Side-chain swaps in a nanobody designed against a bacterial HD domain-containing protein

Target, an HD domain-containing protein: MERVQRILNHPQFKKYMELNSQAEKDREFCRHDIQHSLDVARVAYIIALENKYDLDKEIIYITALLHDIAKWKQYSQKVDHAAEGSVLASEILVDLNLNKGDTEMILDAIAKHRKKEGHSTSLSKVLYAGDKSCRQCVSCTMIEECNWFINGSTPVLNY

Starting nanobody binder (both chains are numbered sequentially, without an antibody scheme): QVKLEESGGGLVQAGRSLRLSCAASEHIDDLYMMGWFRQAPGKERESVAVIFVYNDSTSYADSVKGRFTISRDNAKKTLYLQMNSLKPEDTAVYYCAAIDDDDRDYTSWGQGTQVTVSS

All structures and binding effects were computed rather than measured, each verdict resting on a model's assessment of the interface.

1. The first variant put isoleucine in place of the binder's Arg104, in CDR3. The arginine lay against target residues Phe29, Cys30, Cys146 and Trp148 and hydrogen-bonded to Asn147, though it sat near the like-charged Arg135. The swap was predicted to be damaging and was dropped. No reliable complex emerged, perhaps because a short, branched side chain could not span that surface.

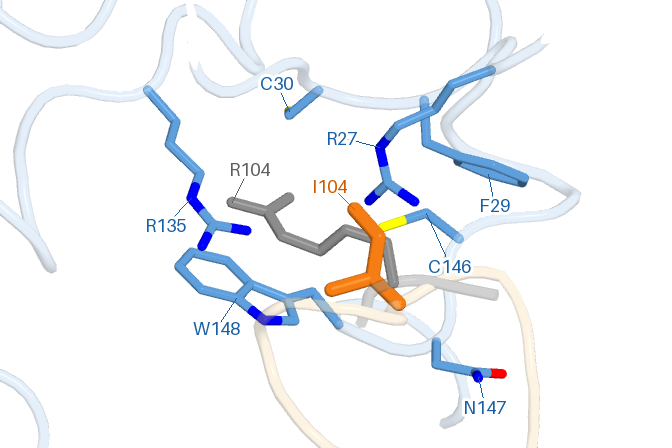
Isoleucine (orange) in place of Arg104 (gray), with target residues in blue, including Phe29, Cys146 and Trp148. Throughout, dashed lines are the polar contacts of just the one model drawn; the description keeps to bonds found in a majority of the models.

2. Tyrosine was tried in place of Asp102, also in CDR3, which formed a salt bridge with the target's Lys71, hydrogen-bonded to Arg27 and His81, and touched His32. The prediction was a damaging one, so aspartate stayed. The binder could not be placed with confidence; a bulky, neutral ring probably suited this basic, polar site poorly.

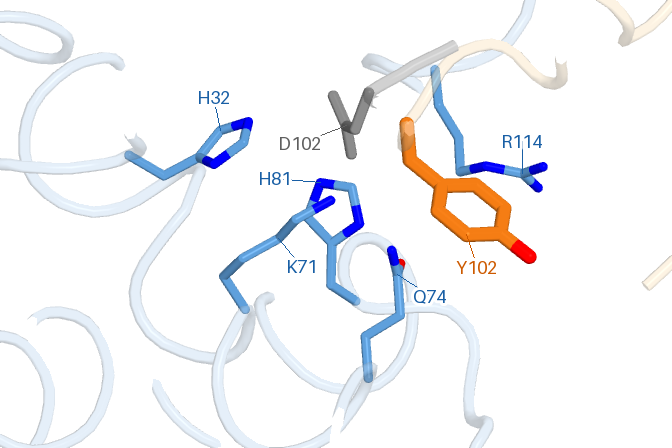
Tyrosine in place of Asp102, near the target's His32, Lys71 and His81.

3. Proline went in place of Met33, a CDR1 residue that only grazed the target's Asn147. This was predicted to be damaging and was not kept. No dependable pose was found. So faint a contact explains little, but proline restricts the backbone and may have disturbed the base of the loop.

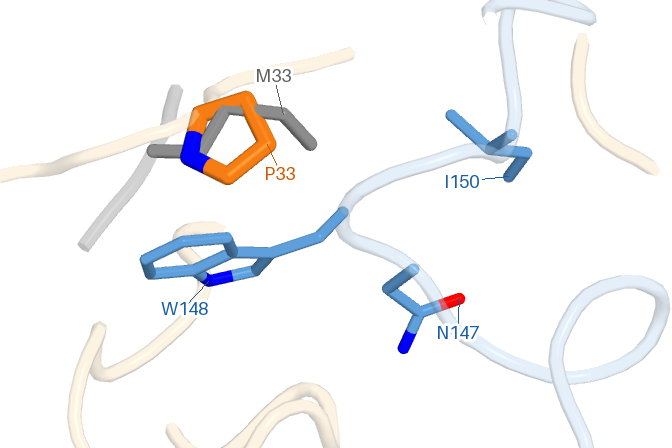
Proline in place of Met33, with the target's Asn147, Trp148 and Ile150.

4. Lysine was put in place of Tyr32, whose ring rested on the target's Trp148 from CDR1. A damaging effect was predicted, and tyrosine remained. The complex became uncertain, plausibly because a flexible, charged chain is a poor substitute for an aromatic face against tryptophan.

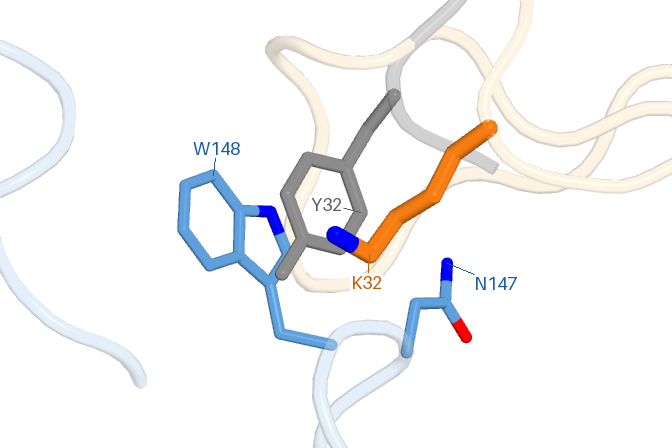
Lysine in place of Tyr32, beside the target's Asn147 and Trp148.

5. This variant carried tryptophan in place of Asp105, a CDR3 residue in marginal contact with the target's Asn147. It was predicted to be damaging and was set aside. No credible pose resulted. The old contact offered no explanation, although a large, rigid ring may have been hard to accommodate.

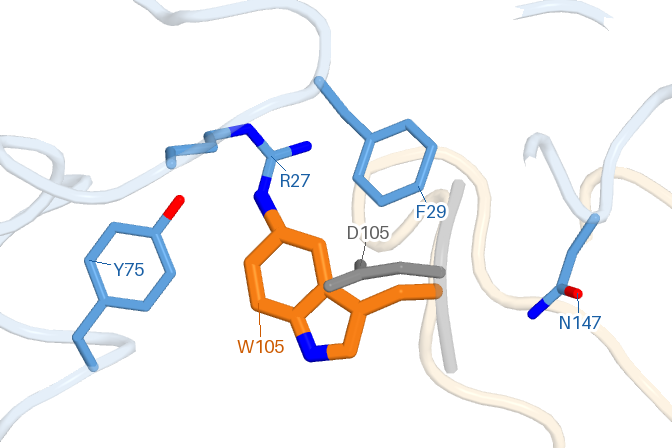
Tryptophan in place of Asp105, near the target's Arg27, Phe29 and Asn147.

6. Serine was tried in place of Arg104, which reached across the target's Phe29, Cys30, Cys146 and Trp148. The swap was discarded after being predicted to be damaging. As with isoleucine, there was no reliable complex, suggesting that the length of arginine mattered whether its replacement was polar or hydrophobic.

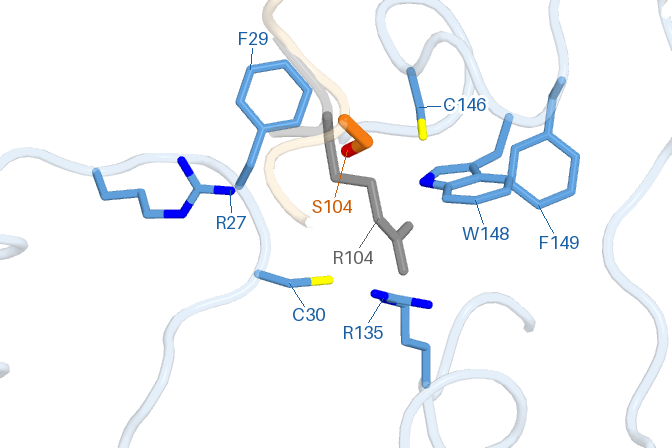
Serine in place of Arg104, with the target's Phe29, Cys30, Cys146 and Trp148.

7. Phenylalanine went in place of Asp102, the partner of the target's Lys71 and His81 and a close neighbour of its acidic Asp131. This was predicted to be damaging, and the starting design stood. The pose was unresolved. Any relief of repulsion from Asp131 apparently did not repay adding bulk and removing the salt bridge.

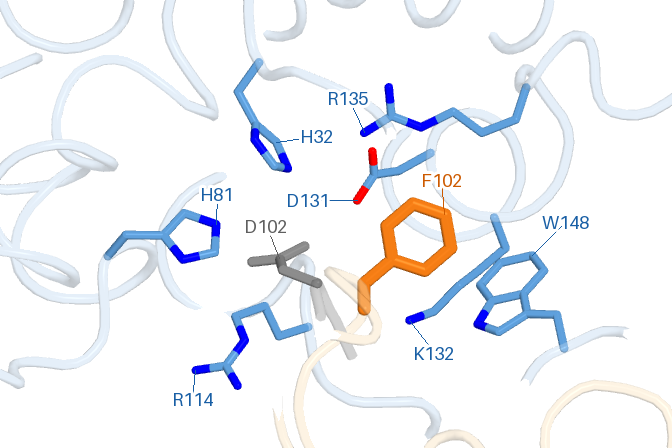
Phenylalanine in place of Asp102, among the target's His32, His81 and Asp131.

8. Threonine was put in place of Ser59, a CDR2 residue that just brushed the target's Asn151. The swap was predicted to be tolerated, with no clear gain, and was not adopted. Threonine formed a hydrogen bond to Asn151, which may have been worth little because water competes for such bonds.

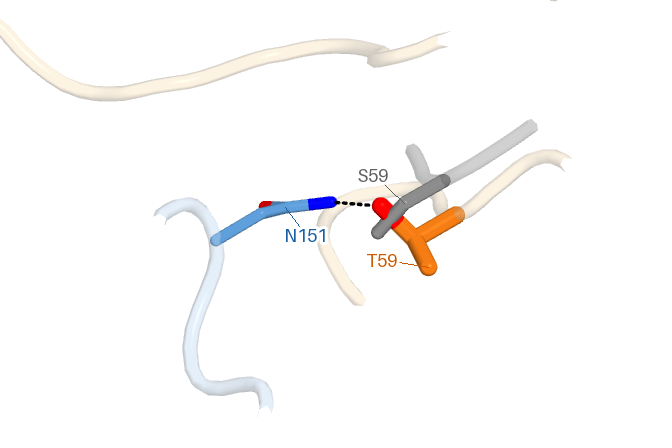
Threonine in place of Ser59, beside the target's Asn151.

9. Phenylalanine was tried in place of Leu31, a CDR1 residue with no lasting target contact. It was predicted to be advantageous, and the variant became the best design so far. The ring made no steady contact either. Elsewhere, the binder's Asp100 gained a backbone hydrogen bond to the target's Trp148, and Asp102 no longer sat close to the target's Asp131. The binder's Ser47 traded its hydrogen bond to the target's Asn151 for packing, joined by Val50. The benefit was presumably indirect, perhaps through the seating of the loops.

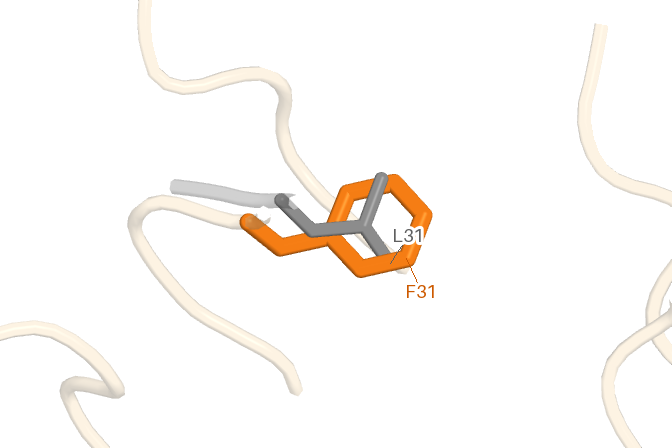
Phenylalanine in place of Leu31, with no target residue near enough to be drawn.

10. Serine in place of Arg104 was tested on the Phe31 design, where the arginine still covered the target's Phe29, Cys30, Cys146 and Trp148. Here it was predicted to be severely damaging and was rejected. No trustworthy pose remained, again pointing to a need for the long side chain.

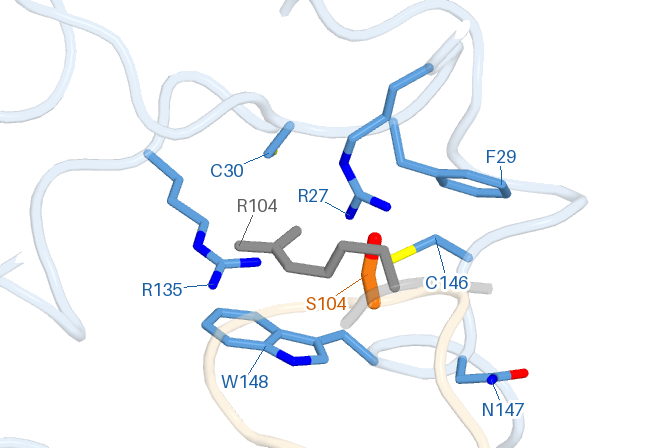
Serine in place of Arg104, near the target's Phe29, Cys146, Asn147 and Trp148.

11. This variant combined methionine in place of Tyr32, aspartate in place of Tyr54 and tyrosine in place of Asp103. On the target, Tyr32 had leaned on Trp148, Tyr54 had reached from CDR2 to Tyr128, and Asp103 had skimmed Arg27 and Lys71. The set was predicted to be highly damaging, and none of it was kept. The binder had no convincing placement. Lost aromatic packing was a plausible cause, but no single swap could be blamed.

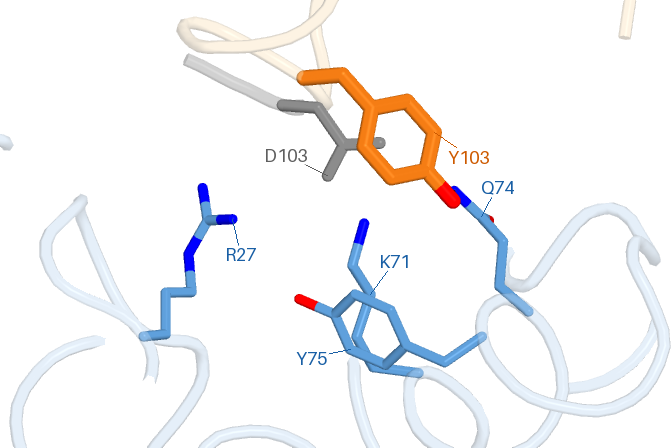
Tyrosine in place of Asp103, near the target's Arg27 and Lys71.

12. Arginine went in place of Tyr106, a CDR3 residue in light contact with the target's Asn147. Predicted to be advantageous, it joined Phe31 in the best design so far. Arginine touched Asn147 just as lightly, and the binder's Asp101 stopped packing against the target's Lys132. The contacts did not account for the gain.

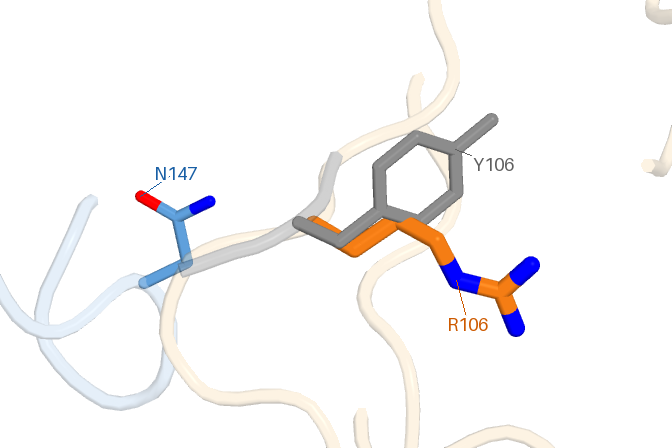
Arginine in place of Tyr106, beside the target's Asn147.

13. Tyrosine in place of Phe52, arginine in place of Asp105 and proline in place of Thr107 were introduced together. Phe52, in CDR2, had grazed the target's Asn151; in CDR3, Asp105 had touched the target's Phe29, and both it and Thr107 had hydrogen-bonded to Asn147. The combination was predicted to be advantageous and was carried forward whole. Tyr52 hydrogen-bonded to Asn151, Arg105 kept the Phe29 contact while forming salt bridges with the target's Glu28 and Glu145, and Pro107 nestled against its Asn147 and Ile150. The binder's Asp102 also gained a salt bridge to the target's Arg27, while Asp100 lost one to Arg114. Better charge matching may have helped, but the credit could not be divided among the swaps.

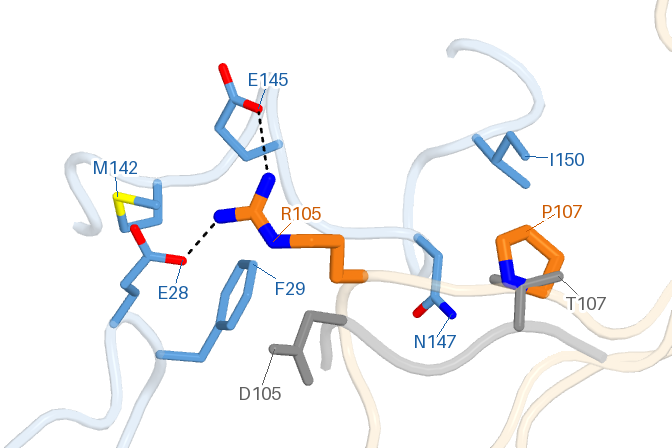
Arginine in place of Asp105 and proline in place of Thr107, with the target's Glu28, Glu145, Asn147 and Ile150.

14. Leucine was tried in place of Ile99, a CDR3 residue fitted against the target's Asn147, Trp148 and Ile150. The prediction was strongly damaging, so isoleucine was retained. No reliable pose was obtained. Because these residues are isomers, the site seemed to depend on shape, particularly the branch next to the backbone, as well as on hydrophobicity.

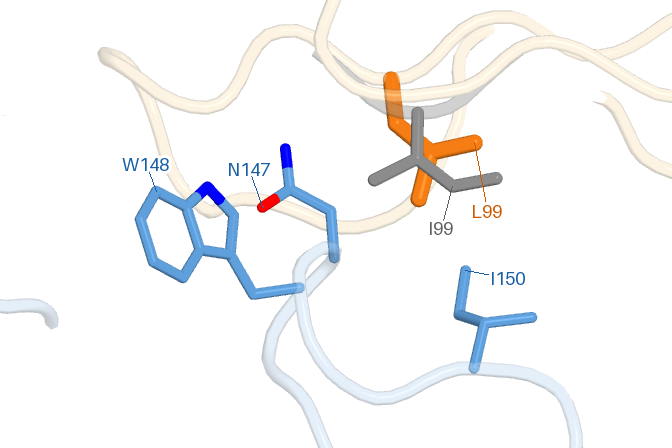
Leucine in place of Ile99, against the target's Asn147, Trp148 and Ile150.

15. This variant had proline in place of Tyr32, tyrosine in place of Ile99 and lysine in place of Arg105. The old residues had met, respectively, the target's Trp148, its patch from Asn147 to Ile150, and its Glu28, Phe29 and Glu145. Together the swaps were predicted to be severely damaging and were abandoned. The complex was left in doubt. Packing around Trp148 may have suffered, and whether lysine alone could serve at position 105 remained unknown.

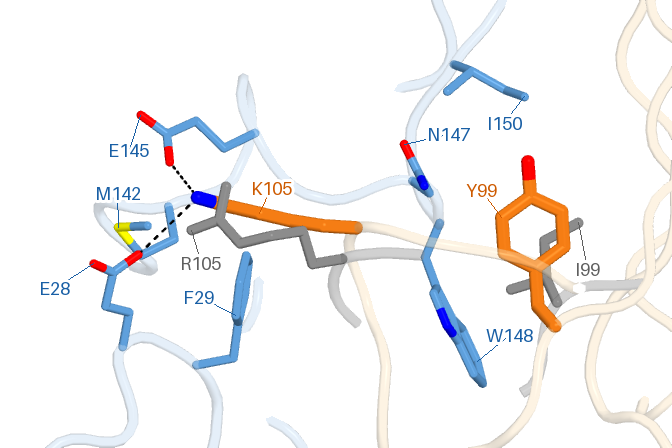
Lysine in place of Arg105 and tyrosine in place of Ile99, with the target's Glu28, Glu145, Trp148 and Ile150.

16. Phenylalanine was put in place of Arg105, which bridged the target's Glu28 and Glu145 and lay against Phe29. A very damaging effect was predicted, and arginine stayed. No credible complex formed. Like tryptophan earlier, phenylalanine offered no charge to the glutamates, suggesting that this site favored a flexible cation over a ring.

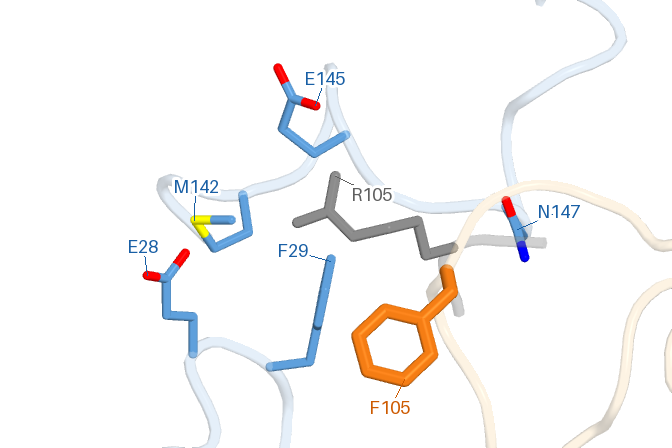
Phenylalanine in place of Arg105, near the target's Glu28, Phe29 and Glu145.

17. Threonine went in place of Tyr54, which lay along the target's helical Tyr128, Ala129 and Lys132 and made a backbone hydrogen bond with Lys116. This was predicted to be highly damaging and was not kept. The binder shifted, leaving threonine in faint contact with the target's Lys78. Although CDR3 gained some polar contacts, the binder's Tyr32 left the target's Trp148 and its Asp29 lost a backbone bond to Lys116. The large ring had probably anchored this side of the interface.

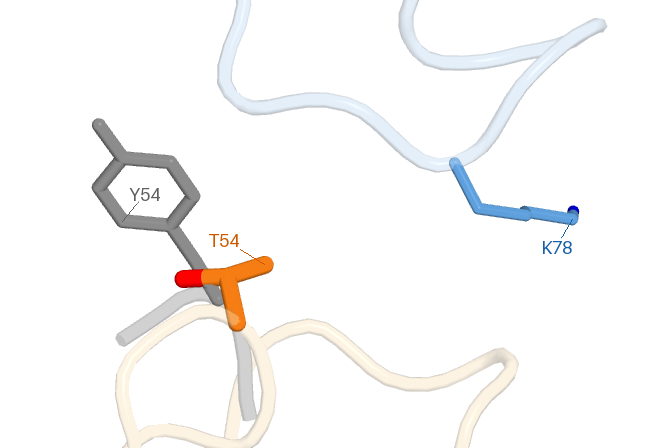
Threonine in place of Tyr54 near the target's Lys78, with the old binder laid onto the new pose.

18. Lysine in place of Tyr32 was tested on the best design so far, in which the tyrosine still rested on the target's Trp148. It was predicted to be severely damaging and was discarded. Once more the pose was uncertain, consistent with a need for aromatic packing here.

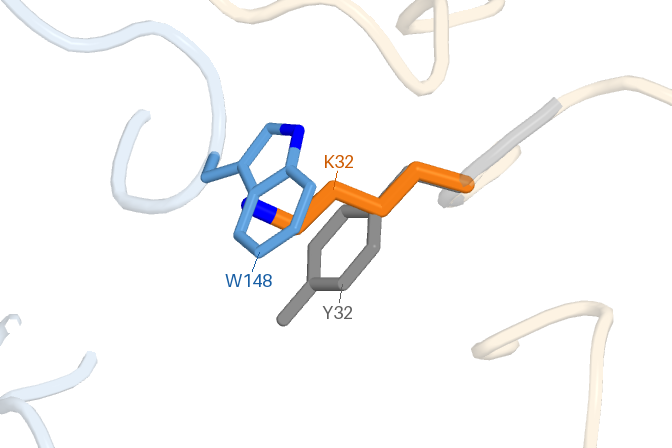
Lysine in place of Tyr32 beside the target's Trp148, with the variant laid onto the earlier design's pose.

The best design overall was variant 13, carrying Phe31, Tyr52, Arg105, Arg106 and Pro107. It was predicted to be far better than the start, although its modelled interface was only moderately confident.

Final nanobody: QVKLEESGGGLVQAGRSLRLSCAASEHIDDFYMMGWFRQAPGKERESVAVIYVYNDSTSYADSVKGRFTISRDNAKKTLYLQMNSLKPEDTAVYYCAAIDDDDRRRPSWGQGTQVTVSS

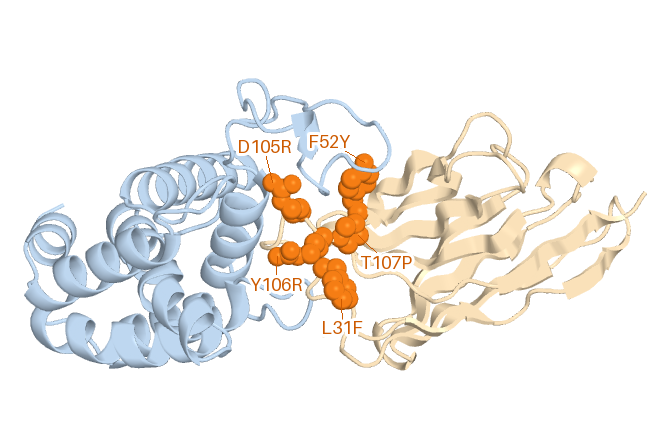
The final complex, with the target pale blue, the binder pale orange and side chains that differ from the start as orange spheres.

For this target, the predictions favored a binder that gripped the loop from Cys146 to Asn151 with an aromatic residue at its own position 32, isoleucine at 99 and a long arginine at 104, while a large ring at 54 met the target's Tyr128 helix. They also favored locally matched charges: aspartate at 102 facing the target's Arg27 and Lys71, and arginine at 105 facing its Glu28 and Glu145. Phe31 and Arg106 helped without a clear direct contact, while Tyr52 and Pro107 were supported only as a set with Arg105. The predictions argued against shortening the binder's residues 54 or 104, placing aromatic rings at 102 or 105, putting lysine at 32 or proline at 33, and reshaping Ile99 even as little as to leucine.